Nanobody design against endoribonuclease YbeY

The target is endoribonuclease YbeY from Berkelbacteria bacterium: MSHVIELVEDVRSPVSHDVLAKHLRQILDANFHQFATVEVLMTTDAKIQELNRIHRAKDTVTDVLSFPTAIDSEQGLVVPELTKTVYLGTIVISIPQAKRQIGHFGQDLSAEVLGLAEHGLRHLLGHDHDEDGQWKE

The starting nanobody, numbered sequentially along its chain: QVQLQESGGGLVQPGGSLRLSCAASGSISRFSLIGWYRQPPGKQREWVATIFVLGGILYADSVKGRFAISRDNAKNTVYLQMNDLKPEDTAVYYCNAYRGGRDSWGQGTQVTVSS

Structure prediction before any mutation:
């Protein structure tokens, strides 16, 4: 049994599902005591700007948004392994914005997108950073 | 190109309920986001609710607790259950399906809440 990482490619992901899932599972293994499900949506500037405006009252492009939403198992898309996990939510990443900011989290597009996904996961986990910027248990 | 057709609108008294349906001509499971928007008289179209691929759901603050979005992938249909309707919910309601930078819109269904 393992954490479930679903990759939704509204825009082609520069990171394969296997690489993304491995990275995020390592973070979950270290920071979450149950098996989790996380959705990652790779999308455009226009769509993330719309989501940012609607949900954060900011009509700007941003790099990543996290939505800690519940799944309705009676009405949603549910696979058998998902029924045995805690759905943490959805991470939304703008690939065009990630391209423009390469160097913020990583030295190429793939590393930048992985860093954004990790940042989004930290927000889903509800952790703040301590005064040194370290992950708290 | 998927075709979307809304139904279930009508005239209802305040406090009443309606269930909107959005029938798609093809599979809805292939879309990144599916949702409902509305356009009140004389105003711009505004977002109401979104459902993600895995069934995560978001609502506008104005409808939270009163409206429920759902989907039935086998029937290629998205629903909006609207409870405790108010005059300010009067609008044309549109279904939207989004993938790959492209939105597909229905023609809309009128909801009128009148005292």
């Amino acid at each position: 049994m393992s954490h479930v990482i679903e990759l939704v490619e509204d825009v082609r992901s520069p990171v394969s599902h296997d690489v993304l899932a491995k990275h995020l599972r390592q973070i979950l293994d270290a920071n979450f005591h149950q098996f989790a499900t996380v959705e990652v949506l790779m999308t455009t500037d226009a769509k993330i700007q719309e989501l940012n405006r609607i949900h954060r009252a900011k009509d700007t492009v941003t790099d990543v948004l996290s939505f800690p939403t519940a799944i309705d198992s009676e009405q949603g898309l549910v696979v058998p392994e998902l029924t045995k996990t805690v759905y943490l939510g959805t991470i939304v990443i703008s690939i065009p914005q990630a391209k423009r900011q390469i160097g913020h989290f990583g030295q190429d597009l793939s590393a930048e997108v992985l860093g954004l996904a990790e940042h989004g996961l930290r927000h889903l986990l509800g952790h703040d950073h301590d005064e040194d910027g370290q992950w708290k248990e | 190109q998927v075709q979307l057709q809304e139904s279930g609108g009508g005239l209802v008294q305040p406090g009443g309920s309606l269930r909107l349906s959005c029938a798609a001509s093809g599979s809805i499971s292939r879309f990144s986001l599916i949702g409902w928007y509305r356009q009140p008289p004389g105003k711009q179209r505004e977002w109401v609710a979104t459902i993600f691929v895995l069934g995560g759901i978001l609502y506008a603050d104005s409808v939270k607790g009163r409206f429920a979005i759902s989907r039935d992938n086998a029937k290629n249909t998205v629903y909006l259950q609207m409870n405790d309707l108010k005059p300010e919910d009067t609008a044309v309601y549109y279904c939207n399906a989004y993938r790959g930078g492209r939105d597909s819109w229905g023609q809309g269904t009128q909801v009128t809440v009148s005292s």

Nothing here has been measured: the structures and all effects on binding are computed predictions.

Round 1. We begin with Phe52→Leu/Leu54→Asn/Leu58→Ser in the nanobody's CDR2, and predicted binding is greatly reduced. In the parent sequence, Phe52 rests against the target's Phe67 and Thr90, Leu54 against Glu6, Glu39 and Tyr87, and Leu58 against His55, Phe67 and Thr69. The variant cannot be placed reliably. Losing so much nonpolar surface is a plausible cause, but we cannot single out one change.

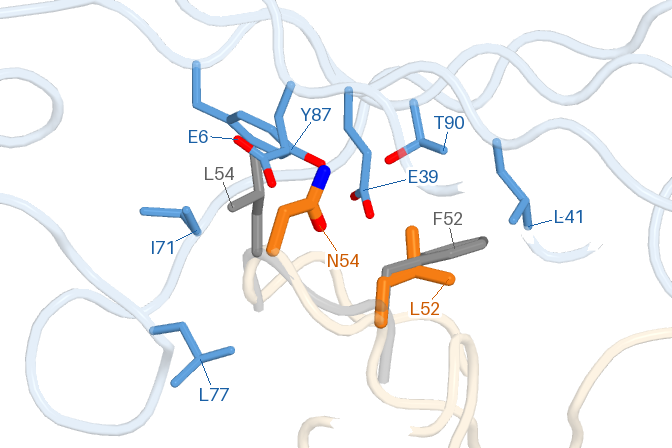
Leu54→Asn and Phe52→Leu laid onto the parent's pose near the target's Glu39, Tyr87 and Thr90, with old side chains gray, new ones orange and target residues blue. Only one of the repeated predictions is pictured each time, with dashes for its possible hydrogen bonds; a bond that most other predictions lack is treated as absent in the text.

Round 2. With Leu54→Met alone, predicted affinity is higher. Methionine keeps the contacts with the target's Glu6, Glu39 and Tyr87, and its backbone now hydrogen-bonds to Glu39. Perhaps the flexible, unbranched side chain lets the loop settle into a better position. This becomes the parent sequence.

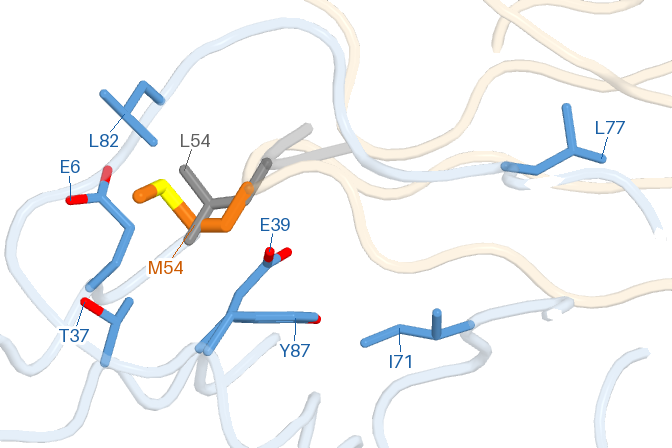
Leu54→Met beside the target's Glu6, Glu39 and Tyr87.

Round 3. Next comes Met54→Val, which ranks worse. Valine touches the same three target residues, but the backbone hydrogen bond to Glu39 disappears. A short side chain that branches close to the backbone may leave the loop less freedom to form that bond. Methionine stays.

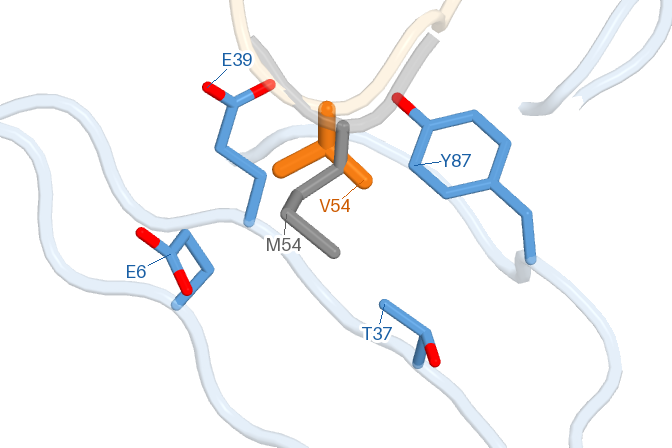
Met54→Val with the target's Glu6, Glu39 and Tyr87.

Round 4. The Met54→Trp variant is predicted to bind more weakly. Tryptophan still meets the target's Glu6 and Glu39, but loses Tyr87 and the hydrogen bond, while the nanobody's Leu33 loses contact with the target's Lys47. With both smaller and larger residues falling short, shape seems to matter more here than bulk.

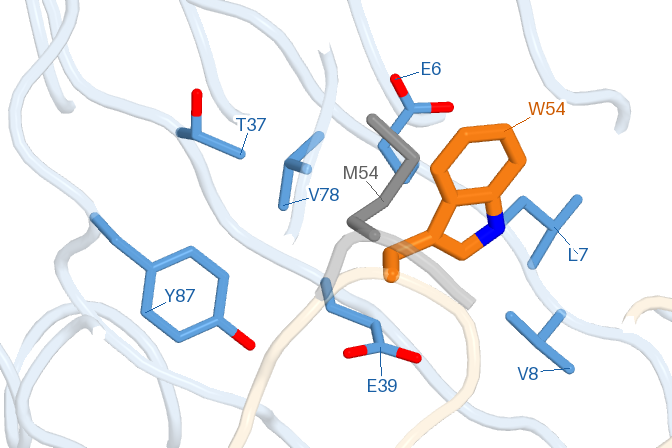
Met54→Trp near the target's Glu6, Val8, Glu39 and Tyr87.

Round 5. In CDR3 we try Tyr98→Asp, and predicted affinity is much lower. The tyrosine lies against the target's Asp10 and Lys47, which carry opposite charges. Aspartate forms a salt bridge with Lys47, but also brings negative charge close to Asp10, and the pose shifts. Repulsion and the missing ring probably outweigh the new ion pair.

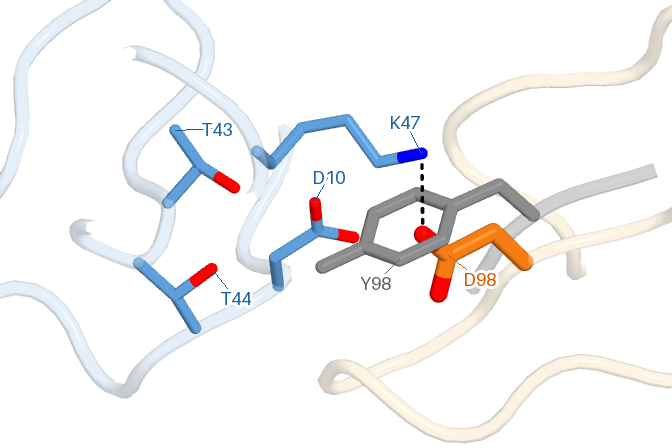
Tyr98→Asp among the target's Asp10, Thr43, Thr44 and Lys47.

Round 6. Tyr98→Lys puts the opposite charge there, and ranks far worse than the parent sequence. No trustworthy pose emerges, so we can only infer why: lysine gives up the ring, and although it might attract the target's Asp10, it could repel Lys47. We keep the tyrosine.

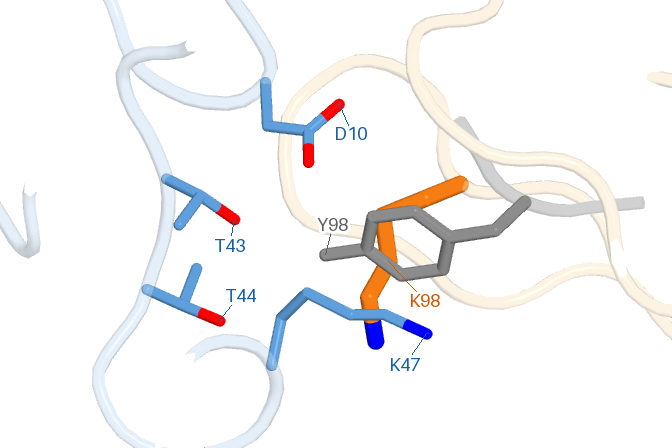
Tyr98→Lys shown with the target's Asp10, Thr44 and Lys47.

Round 7. Back in CDR2, Phe52→Leu/Gly55→Asp/Tyr59→Ala sharply reduces predicted binding, leaving the pose uncertain. Of the three original residues, only Phe52 holds steady target contacts, with Phe67 and Thr90. That makes it a suspect, though the other two changes could disturb the loop's shape.

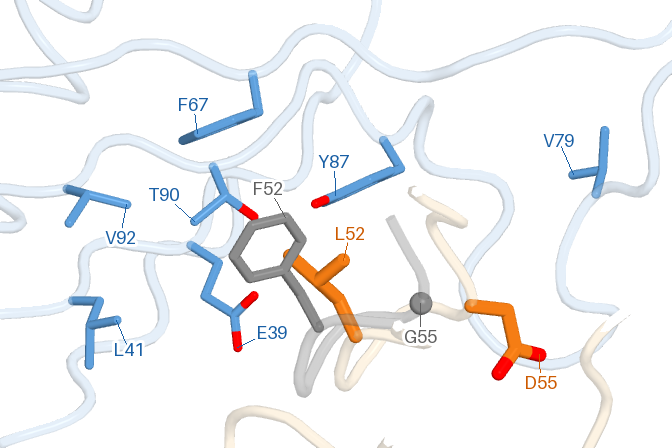
Phe52→Leu and Gly55→Asp near the target's Phe67, Val79, Tyr87 and Thr90.

Round 8. For Tyr98→Phe, predicted binding is improved. Only a hydroxyl is removed, and the ring still sits against the target's Asp10 and Lys47. The contacts therefore don't explain the gain, though a neutral ring without the hydroxyl may be easier to bury. Phe98 joins Met54 in the parent sequence.

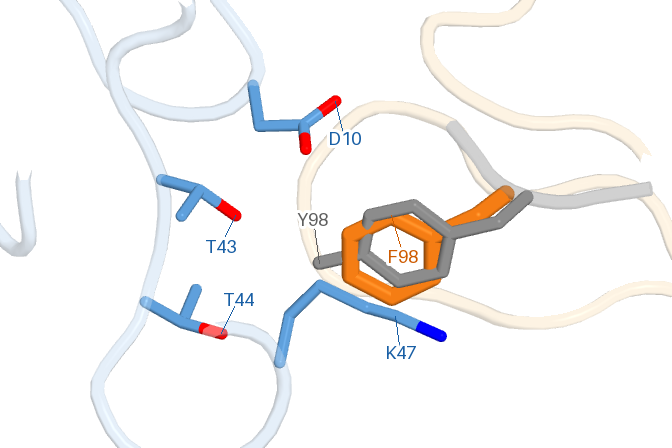
Tyr98→Phe beside the target's Asp10, Thr44 and Lys47.

Round 9. Gly55→Gln, in CDR2, gives lower predicted affinity. The glycine only grazes the target's Tyr87, and glutamine finds no lasting partner. Contacts tell us little here; the loop may need a backbone conformation that comes more easily to glycine, which we retain.

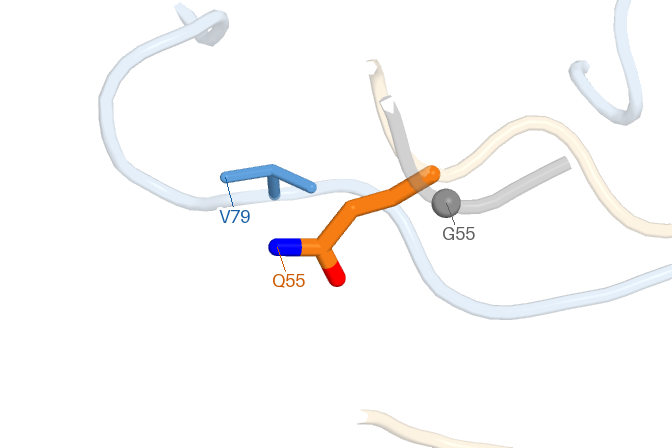
Gly55→Gln with the target's Val79.

Round 10. Now we combine Arg30→Ser/Val53→Arg/Arg102→Val, one change in each CDR, and the design is predicted to bind more tightly. Positions 30 and 102 have no stable target contacts before or after, and Arg53 touches the target's Val8 as valine did. Elsewhere, the nanobody's Ser32 takes over from Leu33 against the target's Leu41, and framework Tyr37 gains side-chain packing with the target's Glu50. No single change can claim the credit, and all three enter the parent sequence.

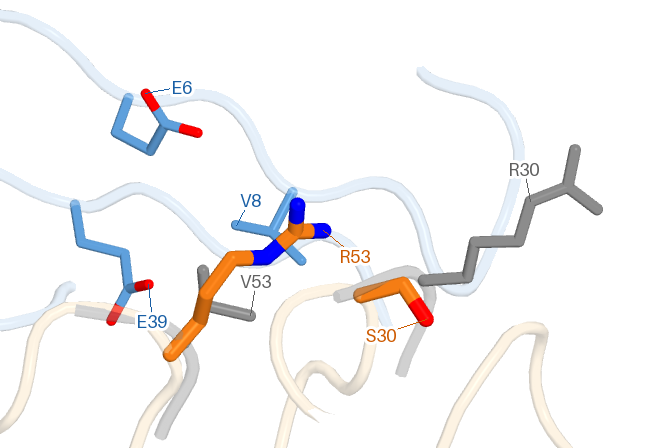
Val53→Arg and Arg30→Ser with the target's Glu6, Val8 and Glu39.

Round 11. On its own, Phe52→Leu ranks far worse. Leucine keeps the target's Phe67 but loses Thr90; the Met54 hydrogen bond to Glu39 and the Tyr37 packing with Glu50 also go. The nanobody's Arg53 gains salt bridges to the target's Glu6 and Glu39, yet these do not compensate. The ring appears to anchor the surrounding interface, and its loss may have contributed in rounds 1 and 7.

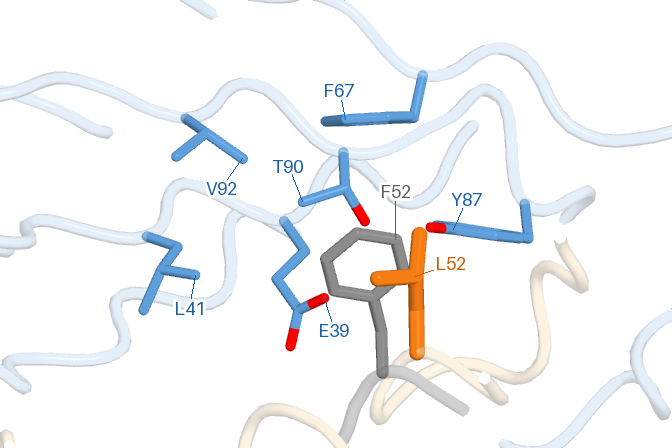
Phe52→Leu among the target's Leu41, Phe67, Thr90 and Val92.

Round 12. With Gly100→Asn in CDR3, predicted binding is essentially unchanged. Both residues hydrogen-bond to the target's Asp10 through their backbone, which probably explains why the added side chain matters so little. The parent sequence keeps glycine.

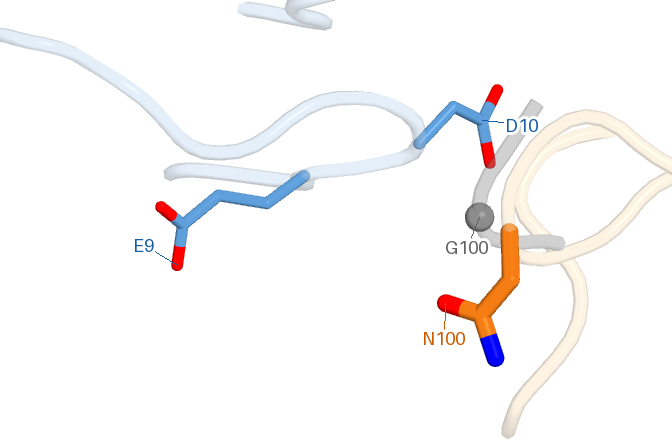
Gly100→Asn next to the target's Glu9 and Asp10.

Round 13. Leu58→Thr/Gly101→Arg/Asp103→Ala is predicted to bind far more weakly, and has no dependable pose. Each change hits a contact: Leu58 leans on the target's Phe67, Gly101 shares a backbone-to-backbone hydrogen bond with Asp10, and Asp103 forms a salt bridge with Lys47. Alanine cannot make that bridge, but we cannot apportion the loss.

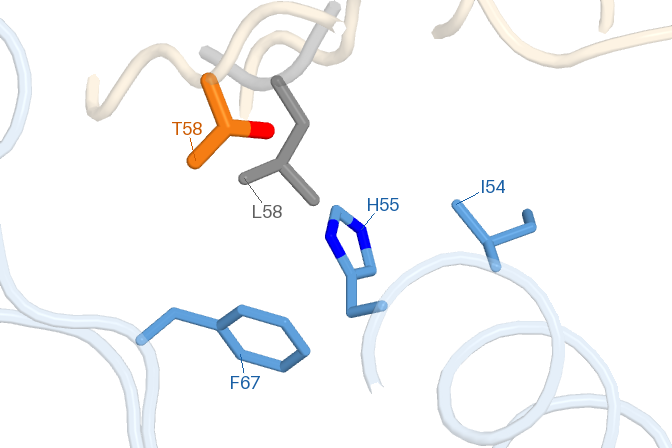
Leu58→Thr near the target's Ile54, His55 and Phe67.

Round 14. Turning to CDR1, Ser32→Arg brings much lower predicted affinity. Serine hydrogen-bonds to the target's Asp10 and nestles against Leu41. Arginine might seem a natural partner for aspartate, yet the model finds no convincing placement for the variant. The space is probably too tight for so long a side chain.

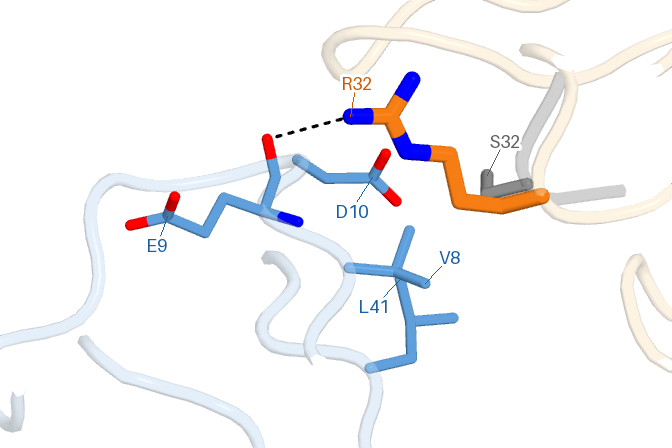
Ser32→Arg with the target's Val8, Asp10 and Leu41.

Round 15. Under Leu58→Asn, in CDR2, predicted binding is reduced. The position trades its contact with the target's Phe67 for one with His55, which the nanobody's Trp47 now also touches. Meanwhile Tyr37 loses its packing with the target's Glu50, and the nanobody's Asp103 comes close to that like-charged residue. A polar amide is likely a poorer neighbor for Phe67 than leucine, which stays.

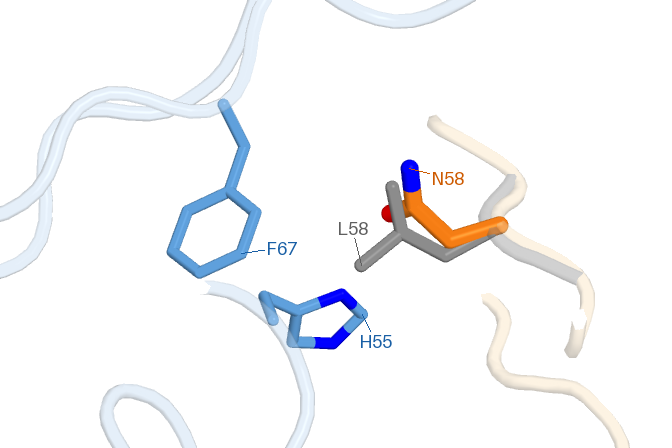
Leu58→Asn with the target's His55 and Phe67, the parent nanobody laid onto the new pose.

Round 16. Phe52→Met ranks far worse than the parent sequence. Methionine keeps both target partners, Phe67 and Thr90, and the nanobody's Leu33 even regains the target's Leu41, so the contacts don't account for the drop. Taken with leucine, this suggests that the site needs a flat, rigid aromatic ring, beyond simple hydrophobicity.

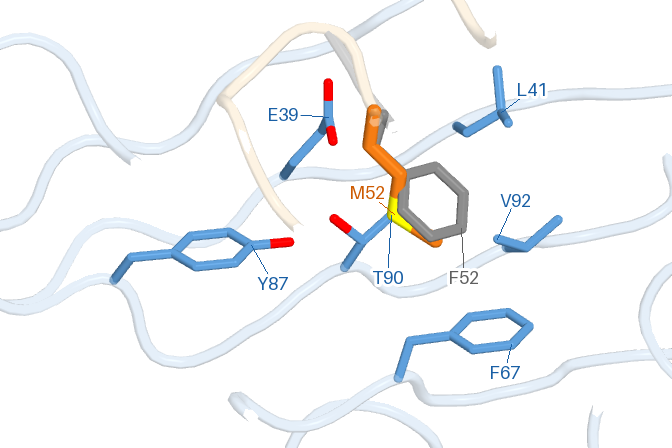
Phe52→Met among the target's Leu41, Phe67, Thr90 and Val92.

Round 17. The Phe98→Gly change lowers predicted affinity. Without the ring, this CDR3 position loses the target's Lys47 and only brushes Asp10. The penalty is milder than those for aspartate and lysine, albeit from a different parent, hinting that a charge here is more disruptive than a gap. Phe98 stays.

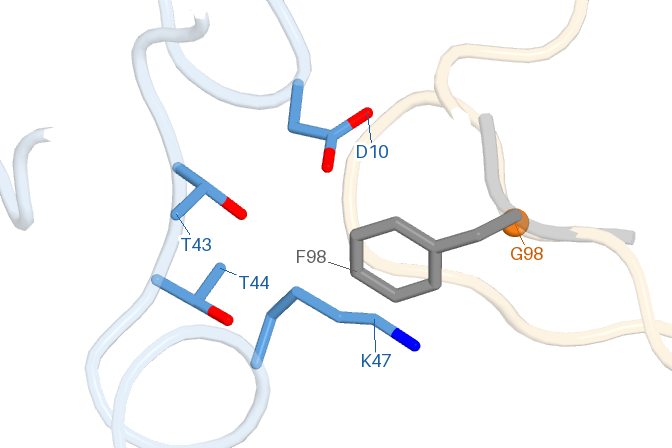
Phe98→Gly with the target's Asp10, Thr44 and Lys47.

The best design overall is thus the one from round 10, carrying Arg30→Ser/Val53→Arg/Leu54→Met/Tyr98→Phe/Arg102→Val. It ranks far better than the start, and its interface is predicted with confidence.

Its sequence is: QVQLQESGGGLVQPGGSLRLSCAASGSISSFSLIGWYRQPPGKQREWVATIFRMGGILYADSVKGRFAISRDNAKNTVYLQMNDLKPEDTAVYYCNAFRGGVDSWGQGTQVTVSS

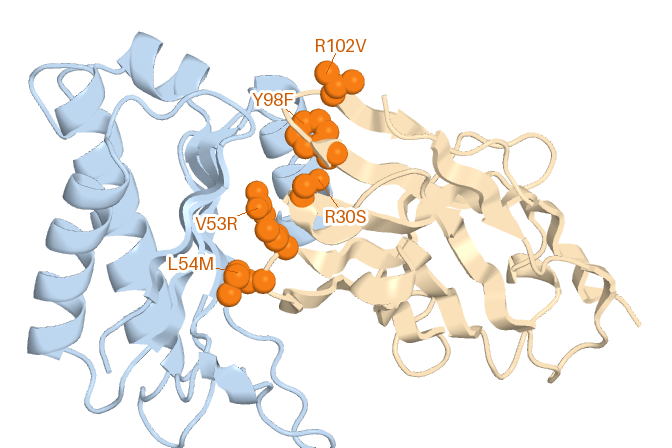
The whole final complex, with the target pale blue, the nanobody pale orange and side chains that differ from the start as orange spheres.

So what does this target want? In CDR2, the predictions favor phenylalanine at position 52 against the target's Phe67 and Thr90, with a nonpolar Leu58 also meeting Phe67. They favor flexible methionine at 54, reaching the target's Glu6, Glu39 and Tyr87 while its backbone bonds to Glu39, and glycine beside it at 55.

Around the target's Asp10 and Lys47, they favor a neutral ring at nanobody position 98, preferably phenylalanine, and a small hydrogen-bonding serine at 32. The backbones of CDR3 residues 100 and 101 also hold Asp10, with 100 tolerating asparagine, while the nanobody's Leu33 and Asp103 engage Lys47. Framework Tyr37 and Trp47 meet the target's Glu50 and Ile54, and Arg53 meets its Val8, though none of these was tested alone.

The predictions argue against leucine or methionine at 52, short branched or very bulky residues at 54, polar asparagine at 58, arginine at 32, and either charge at 98. On this surface, a new salt bridge is not predicted to make up for a lost aromatic ring.